A phenylalanine in a loop near the end of the chain marks the site considered here on UPF0102 protein COT17_04970, from unclassified Elusimicrobiota. The binder is a nanobody. All structures are computed, so every effect on binding is a prediction rather than a measurement.

Target sequence: MRSIGGEYEEKASKYLEGLGYGIVERNFTIRGGEVDIVAREGGDTVFIEVKARRNASFGGPFEAVTPAKRRRIVKTALFYLKKNGIKIENIRFDVLGITEAGGKTEFELIKDAFYAEGYYV

Starting nanobody: QVQLQESGGGLVQPGGSLRLSCAASGTFSGIVNIGWYRQAPGKERELVASISNRGRTNYAESVEGRFTISRDNVKNTLYLQMNSLKPEDTAMYYCRDLLGNSWGQGTQVTVSS

The predicted pose of the binder on its target:
């Protein structure tokens, strides 16, 4: 099974940069979690989960970003905040879908896709 | 595994208004991000508006200022108030649980004189 981190992460980064995101870090990993892309946009630190698929209908379903996956992303983001002195009120979570089929690449960005429920104190 | 059912579509003149509803079965309050997509003939589905369980909204530029999304977690219903409708708003409108990836069956909106 091919990793998403190589080919699709670069496509995601270029797409996001075209939208005015400043890419800060890729594949930030801790024990128990990872975030595909860390970026800045609109005064926020943005944690982006990248979903990719091939040979699927454009506009069709991606795999769900499950509660378990959201919890892992949030855990990783909270560690990042502590490491870098970032205030929790200045963060955002985005989901970026990439579909490749028939020589075409399409993107679906869901800005502010979820919140760190149960981790805010 | 929420089931979504849209209603409220119809035929309306340019400049008119419609209110779409999306009834959800199961636990609506557990849906973190829910929204409306539309698909015109020959076009791909596009996001129209979304709303989080905390009330944060996002709108496509083409509908901002004209459409209003809201949710009622007690009635398990998502709404889209569409004002100042234009012929280019003609499409099948779908309700979607954005993170759980569930779709409704759609309701047709047709704007023509």
């Amino acid at each position: 099974m091919r990793s998403i981190g190589g080919e699709y992460e670069e496509k995601a980064s270029k797409y996001l940069e075209g939208l005015g995101y400043g890419i800060v870090e890729r594949n930030f990993t801790i024990r128990g979690g990872e975030v595909d892309i860390v970026a800045r946009e609109g005064g926020d630190t943005v944690f982006i989960e990248v979903k990719a698929r091939r040979n699927a209908s454009f506009g069709g379903p991606f795999e769900a970003v499950t509660p378990a996956k959201r919890r892992r992303i949030v855990k990783t983001a909270l560690f990042y905040l502590k490491k870098n002195g970032i205030k929790i009120e200045n963060i955002r979570f985005d989901v970026l879908g990439i579909t490749e089929a028939g020589g075409k690449t399409e993107f679906e960005l869901i800005k502010d896709a979820f919140y760190a429920e149960g981790y805010y104190v | 595994q929420v089931q979504l059912q849209e209603s409220g579509g119809g035929l309306v003149q340019p400049g008119g208004s419609l209110r779409l509803s999306c009834a959800a079965s199961g636990t609506f309050s557990g849906i973190v991000n829910i929204g409306w997509y539309r698909q015109a003939p020959g076009k791909e589905r596009e996001l129209v508006a979304s709303i989080s369980n905390r009330g944060r909204t996002n709108y496509a530029e083409s509908v901002e200022g004209r459409f209003t999304i809201s949710r009622d977690n007690v009635k398990n219903t998502l709404y889209l108030q569409m004002n100042s409708l234009k012929p280019e708003d003609t499409a099948m409108y779908y309700c979607r649980d954005l993170l759980g990836n569930s779709w409704g069956q759609g309701t047709q909106v047709t704007v023509s004189s």

Numbering is sequential along each chain, with no antibody scheme, which makes that phenylalanine target F114. Each trial mutates the parent sequence, the best nanobody so far, and only improvements are carried forward.

What happens with N to F at position 58, in CDR2, and L to I at position 99, in CDR3? The predicted effect is negative. Binder N58 only grazes the target, but L99 forms a backbone hydrogen bond with target V65 and nestles against V65, R70, A113 and F114. The variant cannot be placed reliably. Isoleucine, which branches close to the backbone, may fit this niche poorly, though either mutation could be responsible.

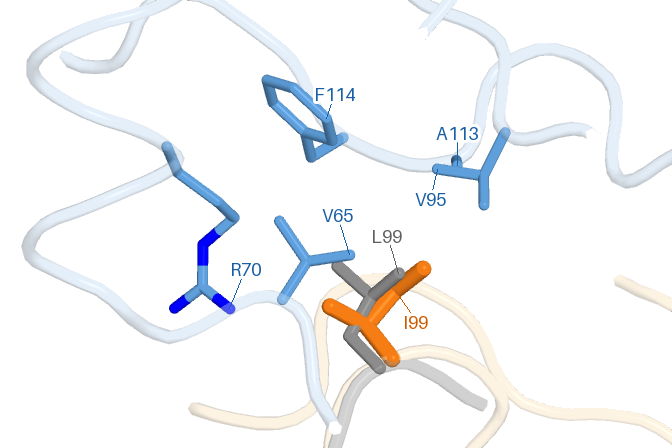
L to I at position 99, with the old side chain gray, the new one orange, and target V65, R70, A113 and F114 blue. Throughout, dashed lines are the polar contacts of just the one model drawn; the text follows the consensus of the predictions, so the two can differ.

How does the nanobody fare with N to S at position 33, in CDR1, plus S to T at position 52 and N to R at position 58, in CDR2? Predicted binding is essentially unchanged. Binder S33 loses asparagine's hydrogen bonds to the backbone of target D112 and A113, and T52 loses contact with target Y115. Binder R58 rests against target K111 but brings its positive charge near target R92. The parent sequence stays.

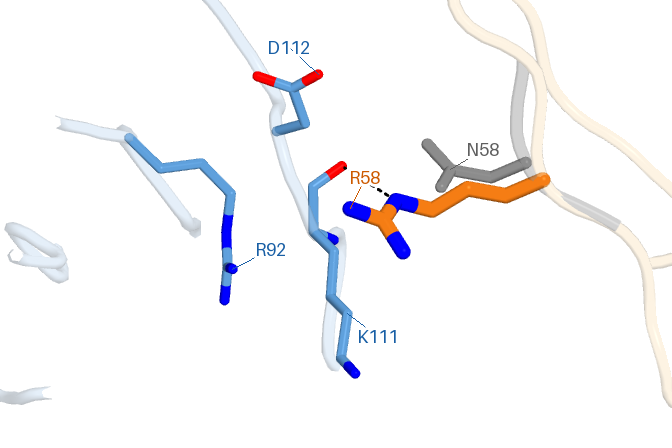
N to R at position 58, beside target R92, K111 and D112.

What follows from R to F at position 96, L to P at position 99 and G to N at position 100, all in CDR3? This trial is expected to reduce affinity. No dependable pose emerges. Phenylalanine cannot keep the salt bridge from binder R96 to target E108, and introducing proline while removing glycine may restrict the loop that reaches target V65.

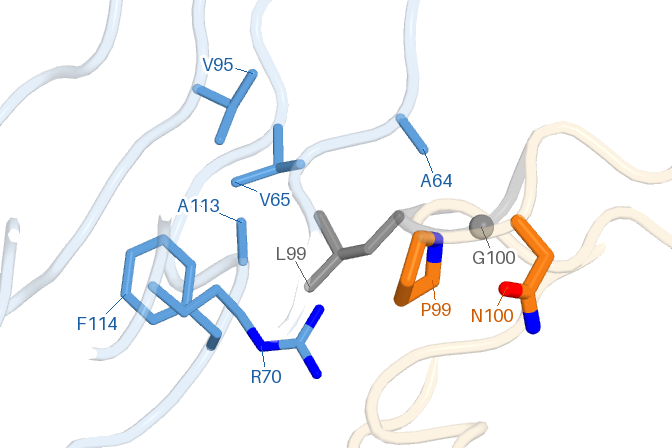
L to P at position 99 and G to N at position 100, overlaid on the earlier pose near target A64, V65 and F114.

What about N to L at position 33, R to N at position 96 and L to Q at position 99? By the model, the variant is less likely to bind. Its placement is uncertain, but the mutations remove a side chain that hydrogen-bonds to the target backbone, the charge paired with target E108, and a hydrophobic partner for target F114. Any of these losses could matter.

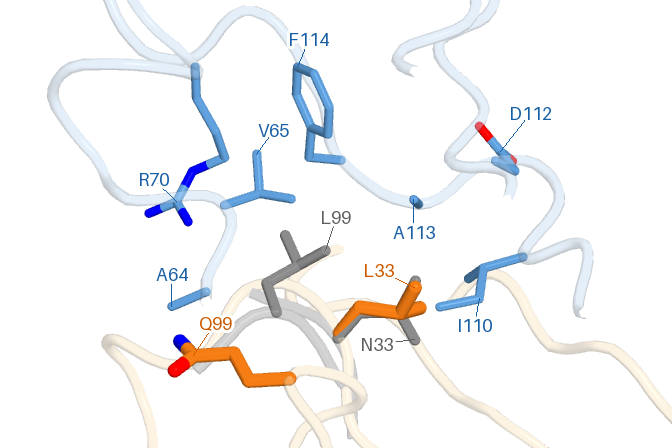
L to Q at position 99 and N to L at position 33, overlaid on the earlier pose near target V65, D112 and F114.

What does N to I at position 33 do alone? The predicted effect is neutral. Binder I33 brushes target I110 and A113 without asparagine's hydrogen bonds, while framework R45 gains contact with target F58. Those bonds therefore seem replaceable, but the mutation is not kept.

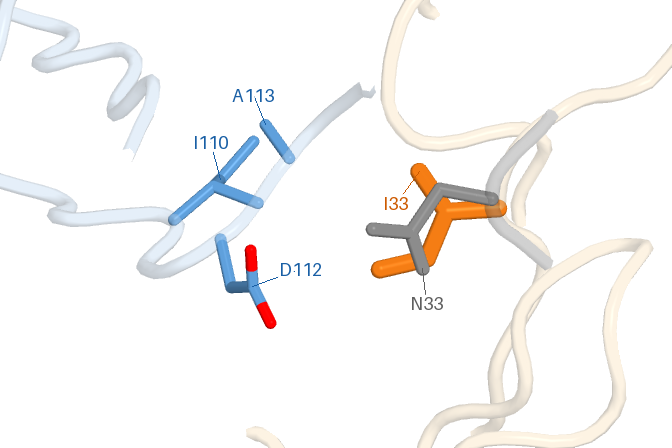
N to I at position 33, beside target I110, D112 and A113.

And if N to I at position 33 comes with S to G at position 52? The modelled interface holds about level. Glycine gives up serine's contact with target Y115, the nanobody shifts, and binder N53 finds a hydrogen bond to target E117, perhaps offsetting the loss.

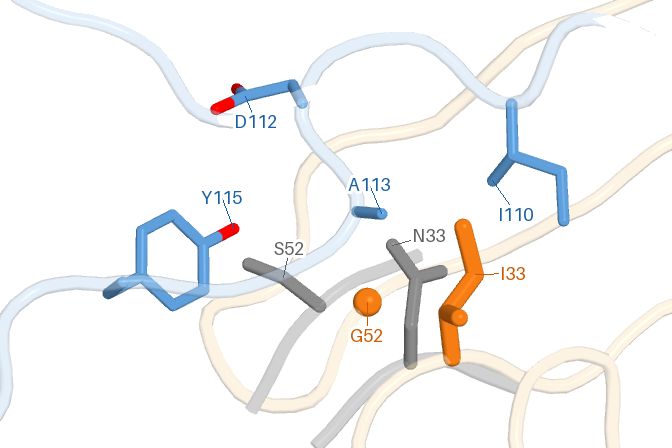
N to I at position 33 and S to G at position 52, near target I110, A113 and Y115.

How do R to P at position 56, in CDR2, and L to F at position 98, in CDR3, play out? The pair is predicted to diminish binding. In the parent sequence, R56 forms a salt bridge with target D112, and L98 lies against target I110 on a strand. Proline removes the charge and phenylalanine may be too bulky, but without a trustworthy pose both explanations are tentative.

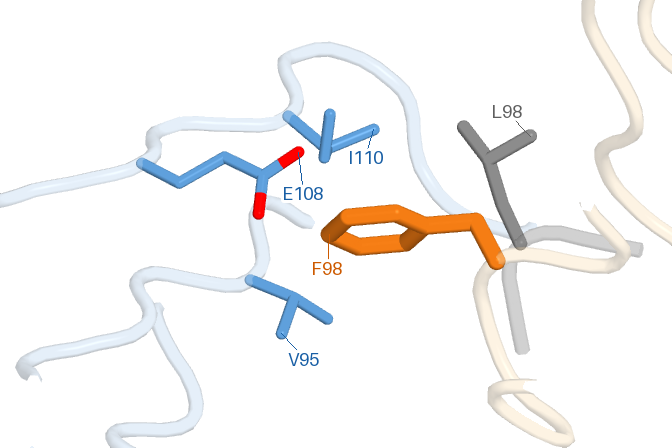
L to F at position 98, near target V95, E108 and I110.

What comes of R to Y at position 54, in CDR2, with L to Q at position 98 and L to Y at position 99? The modelled interface deteriorates. Binder R54 can no longer pair with target E117 once it is tyrosine, and both leucine replacements bring polar groups to positions facing hydrophobic target I110 and F114. That mismatch is plausible, though the variant has no reliable placement to confirm it.

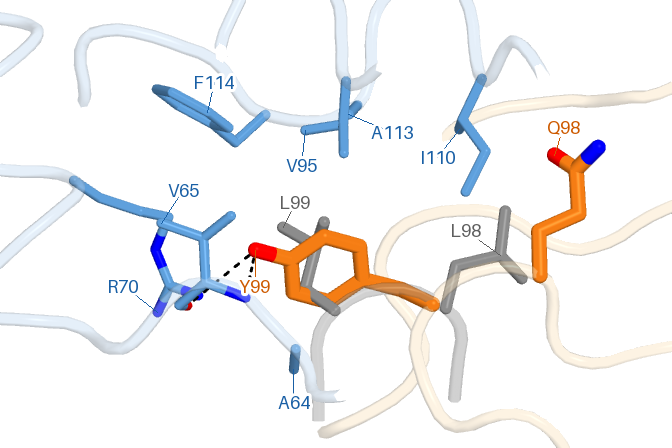
L to Y at position 99 and L to Q at position 98, near target V65, I110 and F114.

What is the effect of N to A at position 33? Alanine is expected to reduce affinity. It cannot make asparagine's hydrogen bonds to target D112 and A113, and no convincing pose remains. Since isoleucine is tolerated without those bonds, alanine may suffer from offering neither a polar group nor much surface.

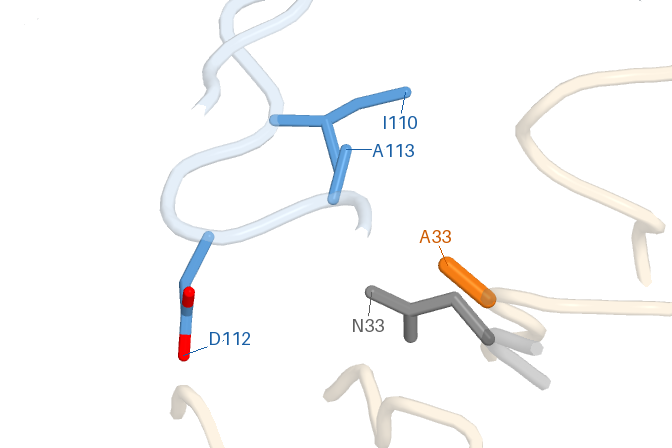
N to A at position 33, beside target I110, D112 and A113.

What happens with L to V at position 98? This mutation is predicted to boost binding, and it enters the parent sequence. Valine keeps the contact with target I110, while framework Y37 gains contact with target P61 and framework L47 with target E108 and I110. The shorter hydrophobic side chain may let the nanobody settle closer.

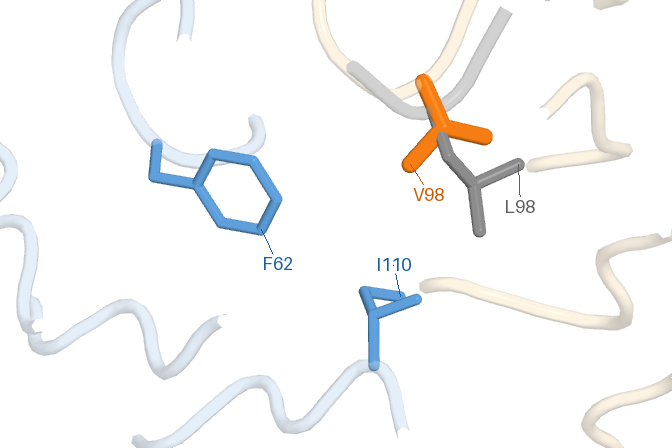
L to V at position 98, beside target F62 and I110.

How does the nanobody respond to R to D at position 56 and L to I at position 99? The predicted effect is strongly negative. The variant cannot be positioned with confidence, but aspartate would turn the attraction to target D112 into repulsion. Isoleucine may also disturb the backbone bond to target V65, although it again comes with another mutation.

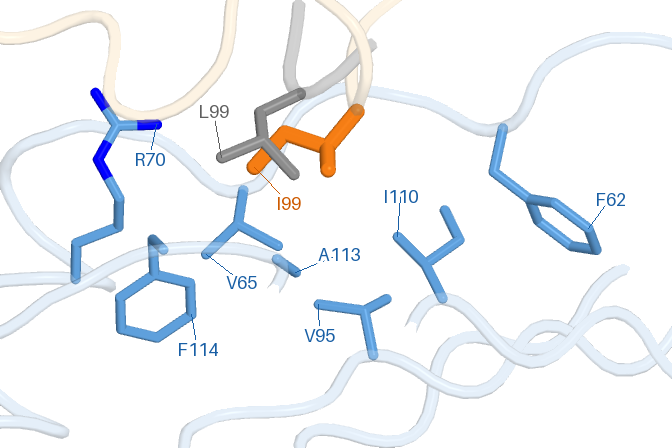
L to I at position 99, among target V65, R70, V95 and F114.

What about L to F at position 99 and N to E at position 101, both in CDR3? The modelled interface improves, and both are carried forward. Binder F99 loses the backbone bond to target V65 but spreads over target F62, V65, R70, V95 and A113. Where N101 only skims target A64, E101 meets target E63 despite their shared charge. Broader hydrophobic contact may outweigh this repulsion and the packing lost by binder Y37, but neither mutation is tested alone.

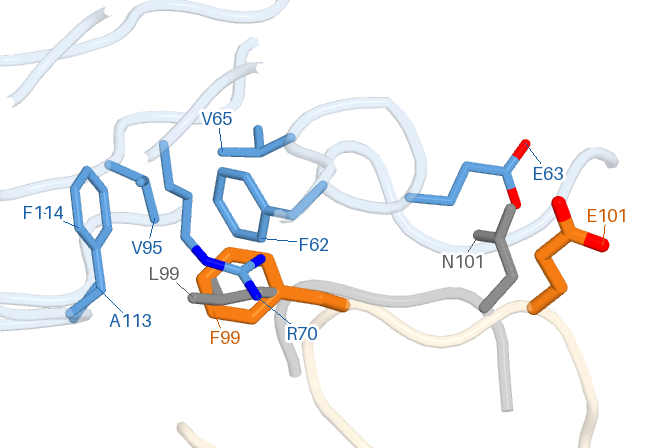
L to F at position 99 and N to E at position 101, near target F62, E63, V65 and V95.

What do V to P at position 32 and N to S at position 33 do in CDR1? The variant is more likely to bind, by the model, and becomes the parent sequence. Proline preserves the contact with target F114, while serine keeps the hydrogen bond to the backbone of target A113 and adds packing there. Binder V98 reaches target F62, and E101 escapes the nearby charge of target E63. Proline may steady the loop, though its share is unknown.

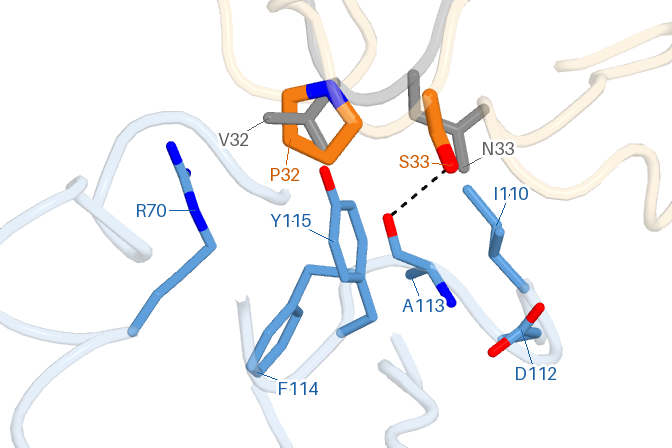
V to P at position 32 and N to S at position 33, near target D112, A113 and F114.

What follows from N to G at position 53 and R to I at position 54, in CDR2, with F to L at position 99? Together they are expected to enhance affinity, and all are kept. Binder G53 loses a hydrogen bond to target Y115, and I54 trades a salt bridge with target D112 for a seat against target Y115 and Y120, whose rings suit a hydrophobic neighbour. The nanobody moves, with R56 now bridging target D44 and D112. Binder L99 retains target V65 and V95 but covers less than phenylalanine, so the gain may come from the overall repositioning.

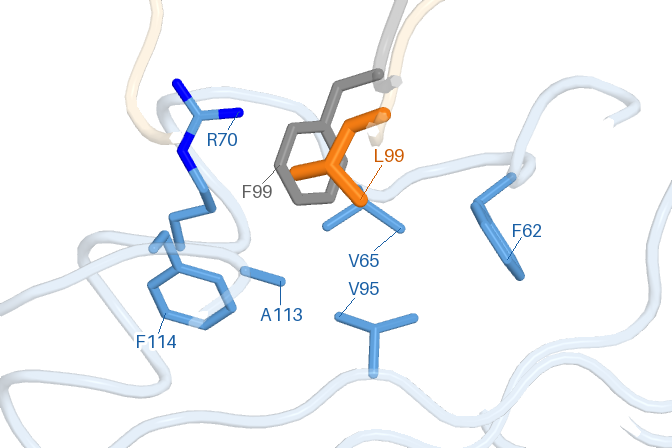
F to L at position 99, among target F62, V65, V95 and F114.

What comes of S to P at position 33, R to Y at position 56 and E to P at position 101? They are predicted to diminish binding sharply. No credible pose is found. Likely costs include serine's hydrogen bond to the backbone of target D112 and arginine's salt bridges, while proline may distort CDR3 where E101 meets target P61.

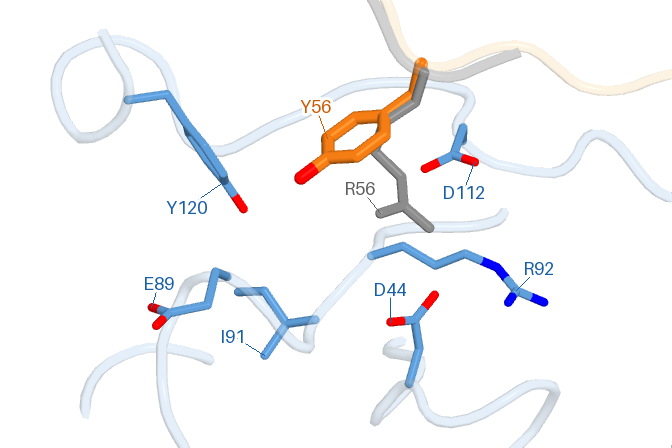
R to Y at position 56, overlaid on the earlier pose near target D44, R92 and D112.

How do P to T at position 32, S to Y at position 33 and G to H at position 53 play out? The modelled interface deteriorates greatly. Binder T32 and H53 gain hydrogen bonds to target A113 and Y115 respectively, and Y33 exchanges serine's bond to target D112 for contact with target I110. Meanwhile binder I54 leaves both target tyrosines, and R56 loses target D44. These losses may dominate, but with other bonds gained, the contacts do not fully explain the drop.

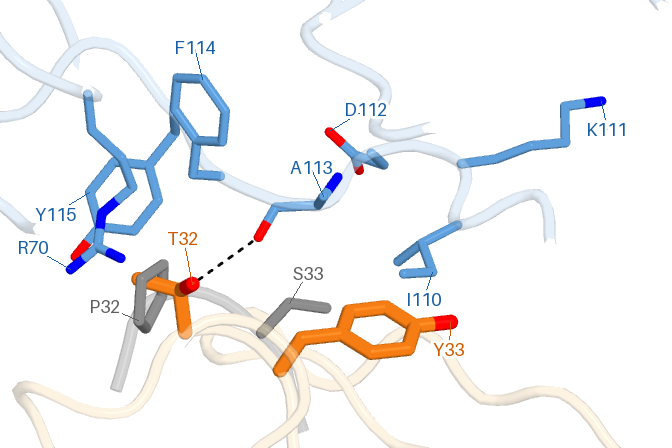
P to T at position 32 and S to Y at position 33, near target I110, A113 and F114.

The best design comes from trial 14 and differs from the start by P32, S33, G53, I54, V98 and E101. By the model it is far more likely to bind than the starting nanobody, although its interface is predicted with only moderate confidence.

Final nanobody: QVQLQESGGGLVQPGGSLRLSCAASGTFSGIPSIGWYRQAPGKERELVASISGIGRTNYAESVEGRFTISRDNVKNTLYLQMNSLKPEDTAMYYCRDVLGESWGQGTQVTVSS

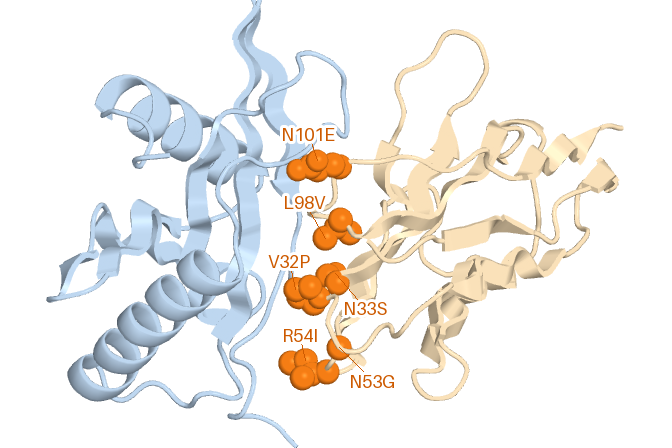
The whole final complex, with the target pale blue, the binder pale orange and side chains that differ from the start as orange spheres.

For this target, the predictions favor hydrophobic contacts supported by a few polar ones. The clearest preference, isolated by a single mutation, is compact valine at binder position 98 against target I110. Position 99 suits leucine or phenylalanine near target V65 and V95, position 32 proline against target F114, and position 54 isoleucine against target Y115 and Y120. Polar support comes from a small hydrogen-bonding residue at 33, a positive charge at 56 for target D44 and D112, and asparagine at 58 beside target K111 and D112. The predictions disfavor alanine at 33. Less certainly, because the mutations come in groups, they also disfavor removing arginine at 56, placing bulky or polar residues at 98, and using isoleucine, proline or polar side chains at 99.